The target is a PDZ domain-containing protein from Pseudomonadota.

Target sequence: MSGSGGGGGGGGGAADWDISCDTLVIETQLTSPNAAVIAGIQVNDVLPVESRQMNGMTVVVVVHNGQVAGGLAAPQLQRLRECMNAGTDYEAKVLSKSNGQVRVSVRPVSL

Starting nanobody binder, numbered sequentially along the chain: QVQLQESGGGLVQAGGSLRLSCAASGSISSHAYMGWYRQAPGKQREFVAISRARVTKYAGSVKGRFTISRDNAKNTVYLQMNSLEPEDTAVYYCNVRIGTTDYWGQGTQVTVSA

Here is the predicted structure of the unmutated complex.
Amino acid sequence: MSGSGGGGGGGGGAADWDISCDTLVIETQLTSPNAAVIAGIQVNDVLPVESRQMNGMTVVVVVHNGQVAGGLAAPQLQRLRECMNAGTDYEAKVLSKSNGQVRVSVRPVSL
Amino acid sequence: QVQLQESGGGLVQAGGSLRLSCAASGSISSHAYMGWYRQAPGKQREFVAISRARVTKYAGSVKGRFTISRDNAKNTVYLQMNSLEPEDTAVYYCNVRIGTTDYWGQGTQVTVSA
């Protein structure tokens, strides 16, 4: 894709800083899923994405009933944190749950 | 399961202000819908304002005069009502929606005199 149209900005690279907070969407699998918490999660559930302090560090997590279901890791994680710090809230819609793994679509909260 | 308690209603002169509060009995996700509806005598309940996380929306008739806010640590949603008009007279209901289930408070009366 880097060669398409000769236009260096259109096709690839570090597009995360180009993405408006209002259009940032991340599809990923939860990291370190908590088996007890995810047992209560179903496909199509919409779960909060939150920043939590863990060991003096801010991590981005998906929460169910006040408990961490798992973390988020993706190439866009730094952009996600920037957008959350700037005031955009995110939610995770459960796409699949299989074999102790939970796949989600993370996108801005809307009404 | 979720119990909602409104407060802050009362009698106020046109042009005045009131602040409504609604406290939920249990922990409510920061991403749950929380909002306000109102019902005047003989009329259908109508939408006033809704909040989900920090995203807000208002009925056209109150936009610019009313402000919804929430304190997630207290499981409480607020409605600041400024520049009140007699047409704002109604019972105001707090609403929380979780999944497809709506929970409602008992309502608080707001009366705006000319």
């Amino acid at each position: 894709m880097s060669g398409s149209g000769g236009g260096g900005g259109g096709g690839g690279g570090a597009a995360d800083w180009d993405i408006s907070c209002d259009t940032l969407v991340i599809e990923t699998q939860l990291t370190s899923p908590n088996a007890a918490v995810i047992a209560g999660i179903q496909v199509n559930d919409v779960l909060p994405v939150e920043s939590r302090q863990m060991n003096g560090m801010t991590v981005v997590v998906v929460v169910h009933n006040g408990q961490v279901a798992g973390g988020l890791a993706a190439p866009q994680l730094q952009r996600l944190r920037e957008c959350m710090n700037a005031g955009t809230d995110y939610e995770a819609k459960v796409l699949s749950k299989s074999n102790g793994q939970v796949r989600v679509s993370v996108r801005p909260v809307s009404l | 399961q979720v119990q909602l308690q409104e407060s802050g209603g009362g009698l106020v002169q046109a042009g005045g202000s009131l602040r409504l509060s609604c406290a939920a009995s249990g922990s409510i996700s920061s991403h749950a819908y929380m909002g306000w509806y109102r019902q005047a005598p003989g009329k259908q309940r109508e939408f006033v304002a809704i909040s989900r996380a920090r995203v807000t929306k208002y009925a056209g008739s109150v936009k610019g005069r009313f402000t919804i806010s929430r304190d997630n640590a207290k499981n409480t949603v607020y409605l600041q009502m400024n520049s009140l008009e007699p047409e704002d007279t109604a019972v105001y209901y707090c609403n929380v929606r979780i999944g497809t289930t709506d929970y409602w408070g008992q309502g608080t009366q707001v009366t705006v005199s000319a």

All structures here are computed, and every effect on binding is a prediction drawn from them rather than a measurement.

Q: The binder's Ser30, in CDR1, only grazes the target's Glu50. Does Ser30 to His improve on the starting design?

A: No, predicted binding declines sharply. The complex has no reliable pose, and so marginal a contact does not explain why. The starting design remains the current lead.

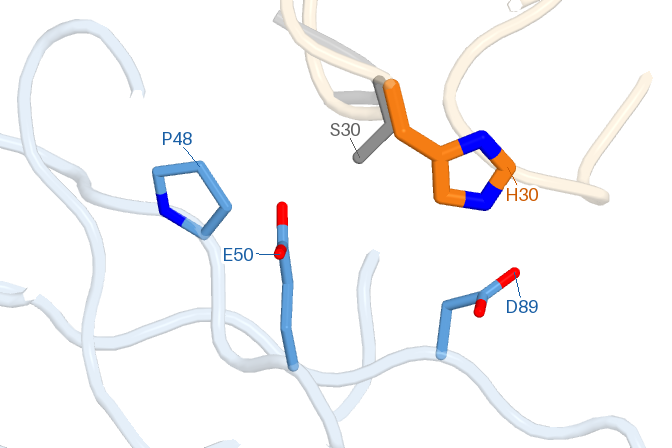
Ser30 to His near the target's Pro48, Glu50 and Asp89, with the old side chain gray, the new one orange and target residues blue. Dashes in these pictures mark polar contacts in a single prediction; some don't hold up in repeat predictions, and the text doesn't count them.

Q: The binder's Gly99, in CDR3, makes no lasting target contact. If Gly99 to Arg were the only change, would binding stay the same?

A: No, it is predicted to increase. Arg99 forms a salt bridge with the target's Asp45, hydrogen-bonds to the Gly40 backbone and rests against Gln42. Its long, positive side chain probably adds an anchor where glycine offers nothing. This design becomes the current lead.

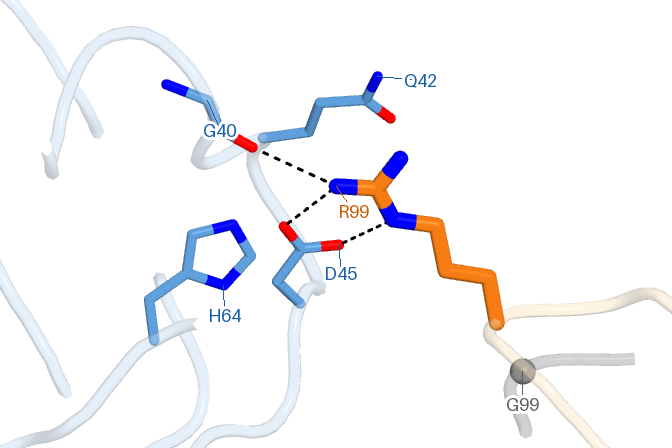
Gly99 to Arg beside the target's Gly40, Gln42 and Asp45.

Q: The binder's Val55, in CDR2, lies against the target's Val109 and Leu111, while Arg99 holds Gly40, Gln42 and Asp45. How would Val55 to Phe with Arg99 to Lys fare?

A: Likely far worse than the current lead, with no dependable pose. Phenylalanine may fit poorly, and lysine keeps the charge but offers fewer hydrogen bonds. Either could be responsible.

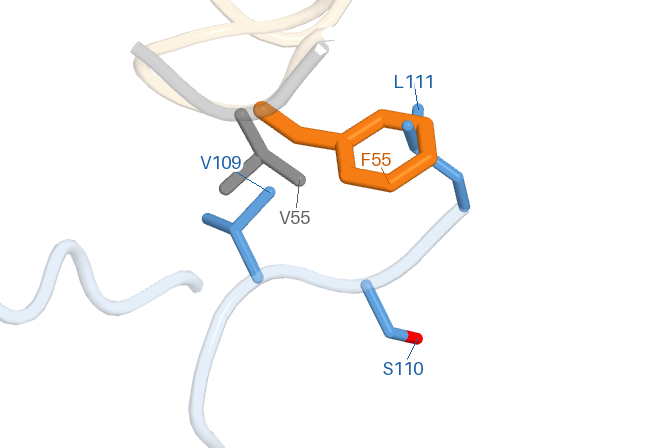
Val55 to Phe, overlaid on the earlier pose, by the target's Val109 and Leu111.

Q: The binder's Ser30 brushes the target's Pro48, Ile50 rests on Leu111, Thr56 grazes it, and Arg99 pairs with Asp45. Is binding better with Ser30 to Ala, Ile50 to Val, Thr56 to Ser and Arg99 to Leu?

A: No, it is predicted to be much worse, and the binder finds no clear placement. Leucine cannot form a salt bridge, a plausible cause, though the other substitutions may contribute.

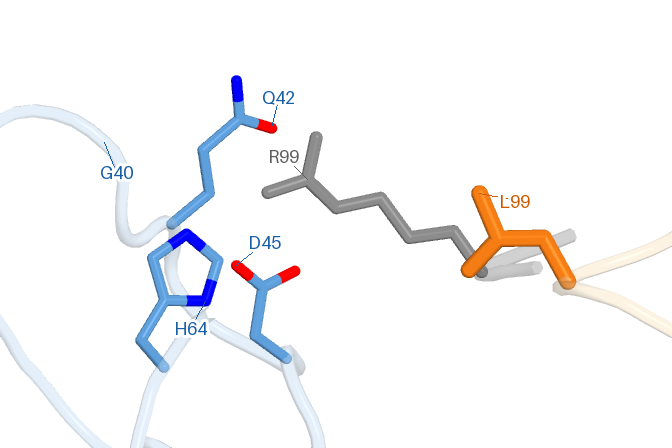
Arg99 to Leu near the target's Gly40, Gln42 and Asp45.

Q: In the binder's CDR1, Tyr33 leans on the target's Leu111 and Met34 has no stable target contact. Would Tyr33 to Thr with Met34 to Arg loosen the grip?

A: No, the modelled grip tightens, and both substitutions join the current lead. Thr33 only skims Leu111, and Arg34 has no steady target partner. Elsewhere, the binder's Lys57 settles on Leu111, His31 trades a hydrogen bond to the target's Tyr90 backbone for one to Glu91, and Ala53 leaves the target's Val109. The gain may be indirect, and neither substitution can be credited alone.

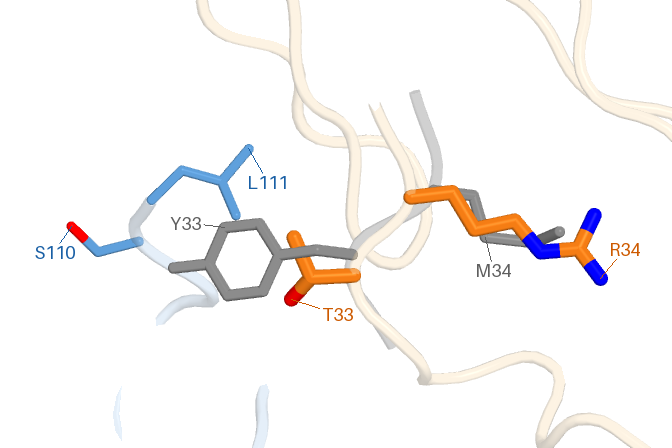
Tyr33 to Thr and Met34 to Arg, with the target's Ser110 and Leu111.

Q: The binder's His31 touches the target's Val46, Leu47 and Pro48 and hydrogen-bonds to Glu91. Binder Ser51 grazes Leu111, while Ser30 and Ala32 make no steady contact. Do Ser30 to His, His31 to Trp, Ala32 to His and Ser51 to Thr improve binding?

A: Yes, predicted binding improves, and all four enter the current lead. Trp31 lies against the target's Pro48, Tyr90 and Val109 and hydrogen-bonds to Glu50. Neither new histidine engages the target steadily, and Thr51 still grazes Leu111. Tryptophan's broad ring and NH donor plausibly suit this partly nonpolar, partly acidic surface, but its effect is not isolated. His30, unfavorable alone earlier, is tolerated in this combination.

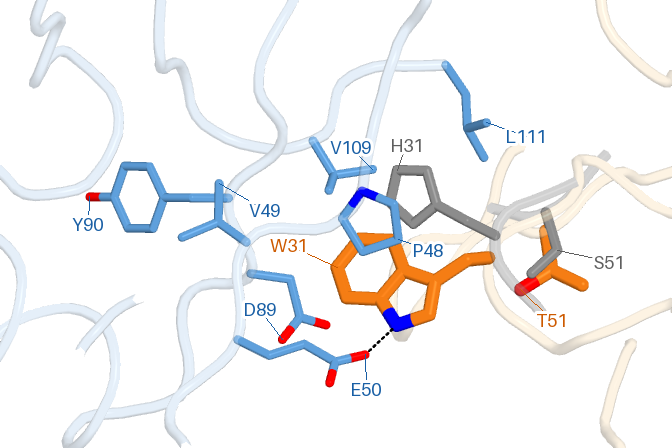
His31 to Trp and Ser51 to Thr, with the target's Pro48, Glu50, Tyr90, Val109 and Leu111.

Q: The binder's Lys57, in CDR2, rests on the target's Leu111. With only Lys57 to Ser, would binding hold steady?

A: No, it is predicted to fall steeply. Ser57 scarcely reaches Leu111, and the binder's Arg99 loses contact with the target's Gln42. Lysine's long hydrocarbon stem probably covers the leucine as serine cannot.

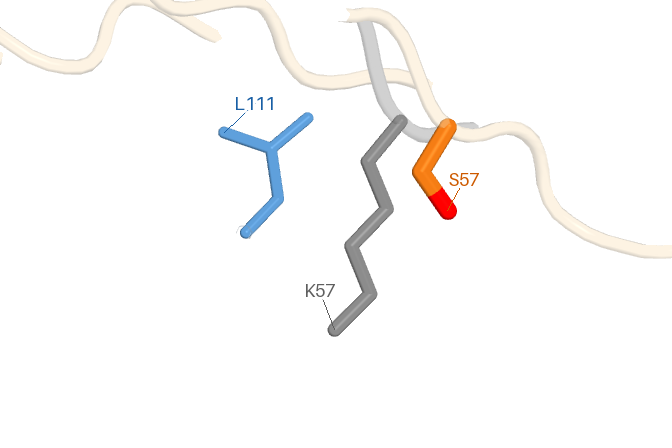
Lys57 to Ser beside the target's Leu111.

Q: The binder's Arg52, in CDR2, forms a salt bridge with the target's Glu91, hydrogen-bonds to the Ser110 backbone and lies on Val109 and Leu111. Binder Thr33 and Thr56 skim Leu111, and Arg99 pairs with Asp45. How would Thr33 to Trp, Arg52 to Gln, Thr56 to Ile and Arg99 to Lys fare?

A: Likely far worse than the current lead, with no trustworthy pose. Replacing both arginines may undermine two anchors at once, though the causes cannot be separated.

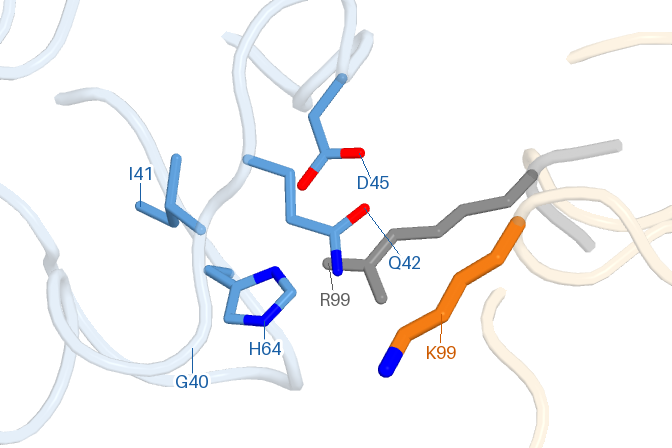
Arg99 to Lys, overlaid on the earlier pose, near the target's Gly40, Gln42 and Asp45.

Q: The binder's Trp31 touches the target's Pro48, Glu50, Tyr90 and Val109, and Val55 meets Val109 and Leu111. Is binding better with Trp31 to Tyr and Val55 to Trp?

A: No, the prediction is much worse, without a settled pose. Tyrosine may not reproduce tryptophan's fit, or the large ring at 55 may crowd the interface.

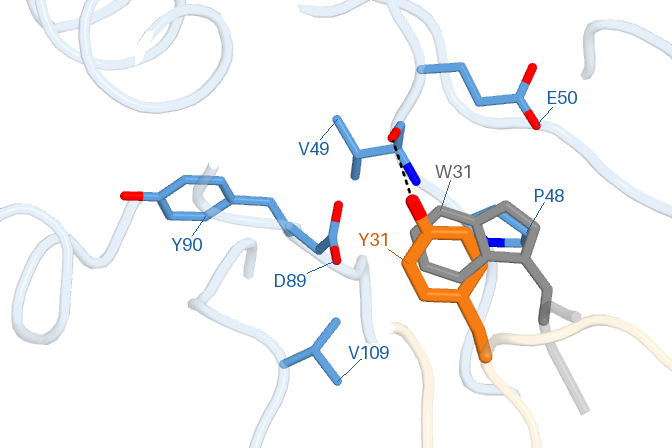
Trp31 to Tyr by the target's Pro48, Glu50, Tyr90 and Val109.

Q: The binder's Trp31 covers the target's Pro48, Tyr90 and Val109 and bonds to Glu50. Would Trp31 to Arg alone cost it grip?

A: Yes, the modelled grip loosens greatly, and no convincing pose emerges. Despite the nearby glutamates, positive charge apparently cannot replace the ring's packing.

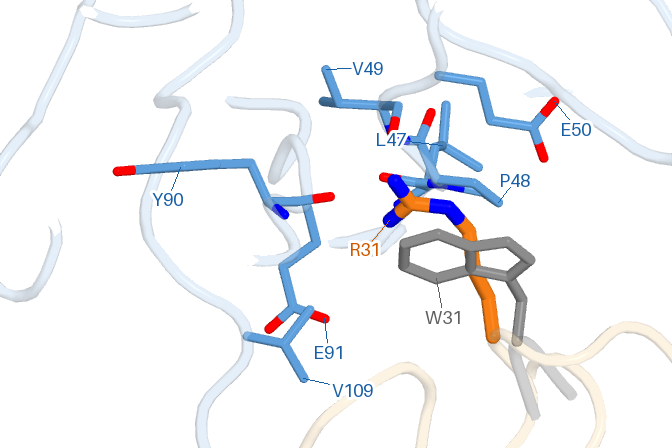
Trp31 to Arg, overlaid on the earlier pose, near the target's Pro48, Glu50 and Glu91.

Q: The binder's Trp31 bonds to the target's Glu50, Thr51 grazes Leu111, Val55 meets Val109 and Leu111, and Arg99 pairs with Asp45. Do Trp31 to Phe, Thr51 to Ser, Val55 to Leu and Arg99 to Gly improve binding?

A: No, predicted binding declines heavily. Phe31 touches the target's Val46, Pro48 and Glu91 but has no hydrogen bond. Leu55 keeps valine's partners and adds Ser110. Ser51 and Gly99 make no steady contact, and the binder's Arg52 and Lys57 slip off Leu111. The lost polar bonds at 31 and 99 may well share the blame.

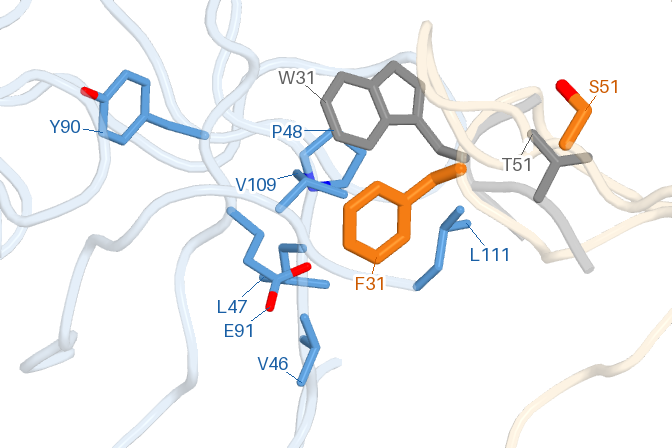
Trp31 to Phe and Thr51 to Ser, with the target's Val46, Pro48, Glu91 and Leu111.

Q: The binder's Ala53 sits against the target's Asp89, Val55 and Lys57 share Leu111, and Arg99 pairs with Asp45. Would binding be unchanged by Ala53 to Lys, Val55 to Lys, Lys57 to Val and Arg99 to Tyr?

A: No, it is expected to drop sharply, and the pose is uncertain. Disturbed packing on Leu111 and the loss of charge facing Asp45 are both plausible causes.

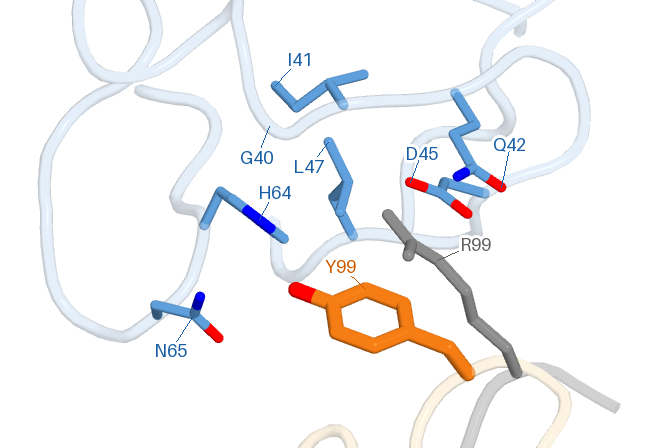
Arg99 to Tyr, overlaid on the earlier pose, near the target's Gly40, Gln42 and Asp45.

Q: The binder's Ile50, Arg52 and Val55 surround the target's Leu111, with Arg52 also pairing with Glu91 and Ala53 touching Asp89. How would Ile50 to Thr, Arg52 to Phe, Ala53 to Leu and Val55 to Thr fare?

A: Likely far worse than the current lead, with no reliable placement. The threonines make a nonpolar contact more polar and phenylalanine removes a charge, but no single culprit can be named.

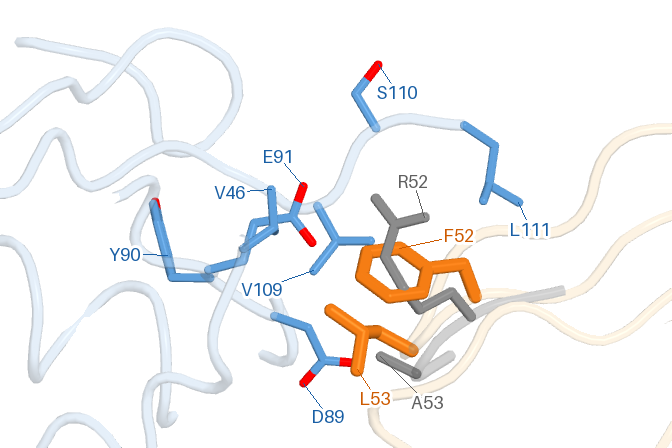
Arg52 to Phe and Ala53 to Leu, overlaid on the earlier pose, near the target's Asp89, Glu91 and Leu111.

Q: The binder's Arg52 bonds to the target's Glu91 and Ser110 while lying across Val109 and Leu111. Is binding better with Arg52 to Leu alone?

A: No, it is computed to be much worse. Leu52 still covers Val109 and Leu111, but both polar bonds vanish, and the binder's Arg99 leaves the target's Gln42. Nonpolar packing alone seems insufficient here.

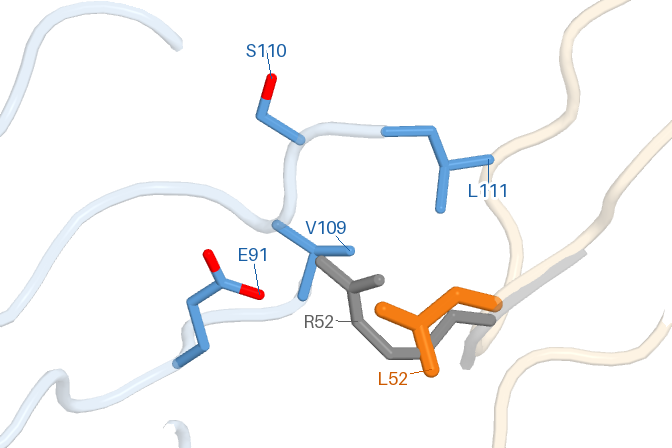
Arg52 to Leu by the target's Glu91, Val109, Ser110 and Leu111.

Q: The binder's Trp31 bonds to the target's Glu50, and Arg99 to Asp45. Would Trp31 to Tyr with Arg99 to Glu weaken the grip?

A: Yes, the predicted grip weakens greatly, leaving no dependable pose. Glutamate would probably repel Asp45, although the tyrosine may also matter.

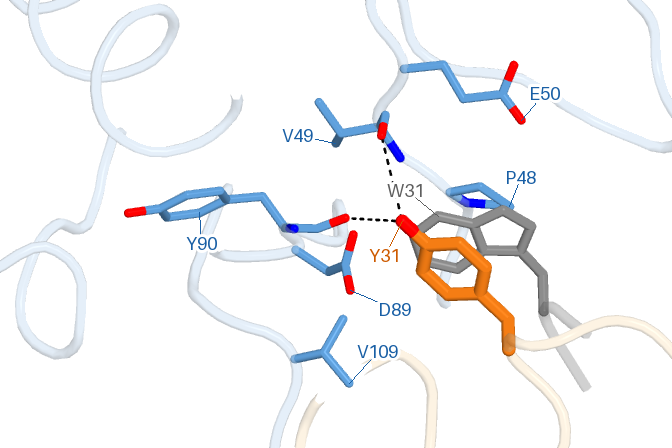
Trp31 to Tyr beside the target's Pro48, Glu50 and Tyr90.

Q: The binder's Arg52 touches the target's Glu91 and Val109 through Leu111. Does Arg52 to Tyr improve on the current lead?

A: No, predicted binding declines steeply, and the binder has no clear position. Tyrosine can hydrogen-bond but, like leucine, lacks the charge that Glu91 appears to need.

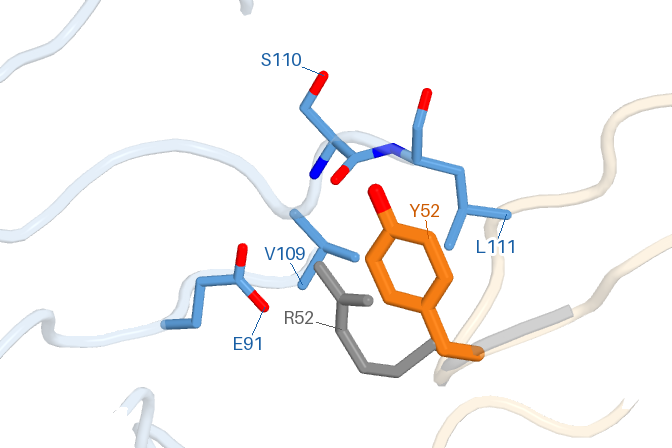
Arg52 to Tyr, overlaid on the earlier pose, near the target's Glu91, Ser110 and Leu111.

Q: The binder's Ile50 rests on the target's Leu111, and Arg99 holds Gly40, Gln42 and Asp45. With Ile50 to Arg and Arg99 to Thr, would binding stay the same?

A: No, a large decrease is predicted. Arg50 still lies on Leu111, but Thr99 merely brushes the target's Asn65, and the binder's Trp31 loses the target's Tyr90. The missing anchor at 99 is a likely, though not isolated, cause.

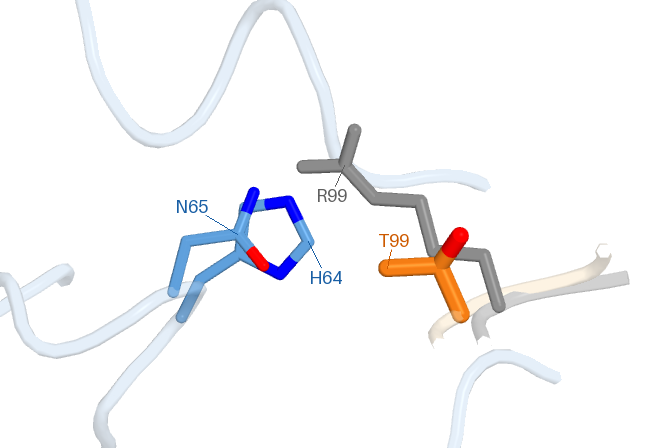
Arg99 to Thr near the target's His64 and Asn65, with the old binder overlaid on the new pose.

The best design overall carries Ser30 to His, His31 to Trp, Ala32 to His, Tyr33 to Thr, Met34 to Arg, Ser51 to Thr and Gly99 to Arg. It has a confidently modelled interface and is predicted to bind far better than the start.

Final sequence: QVQLQESGGGLVQAGGSLRLSCAASGSISHWHTRGWYRQAPGKQREFVAITRARVTKYAGSVKGRFTISRDNAKNTVYLQMNSLEPEDTAVYYCNVRIRTTDYWGQGTQVTVSA

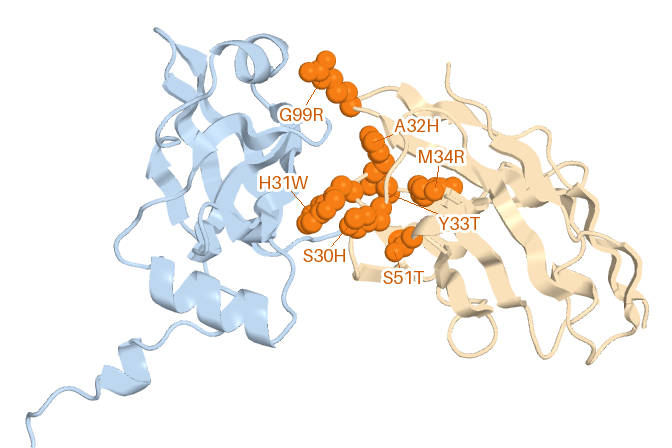
The whole final complex, with the target pale blue, the binder pale orange and side chains that differ from the start as orange spheres.

For this target, the predictions favor arginines that meet its acidic residues and also hydrogen-bond to its backbone: binder Arg99 with Asp45 and Gly40, Arg52 with Glu91 and Ser110, and Arg54 with Asp89 and Gly87. Single substitutions support the first two, while Arg54 is never varied. At binder position 31 they favor tryptophan, which covers the target's Pro48, Tyr90 and Val109 and bonds to Glu50. Around the target's Leu111 they favor hydrocarbon contact from the binder's Ile50, Val55 and the long stem of Lys57.

The predictions argue against removing the charge at binder position 52, replacing Trp31 with arginine or shortening Lys57 to serine. Replacing Arg99, even with lysine, and putting aromatic or polar side chains at 55 also look unfavorable, though those are seen only alongside other substitutions.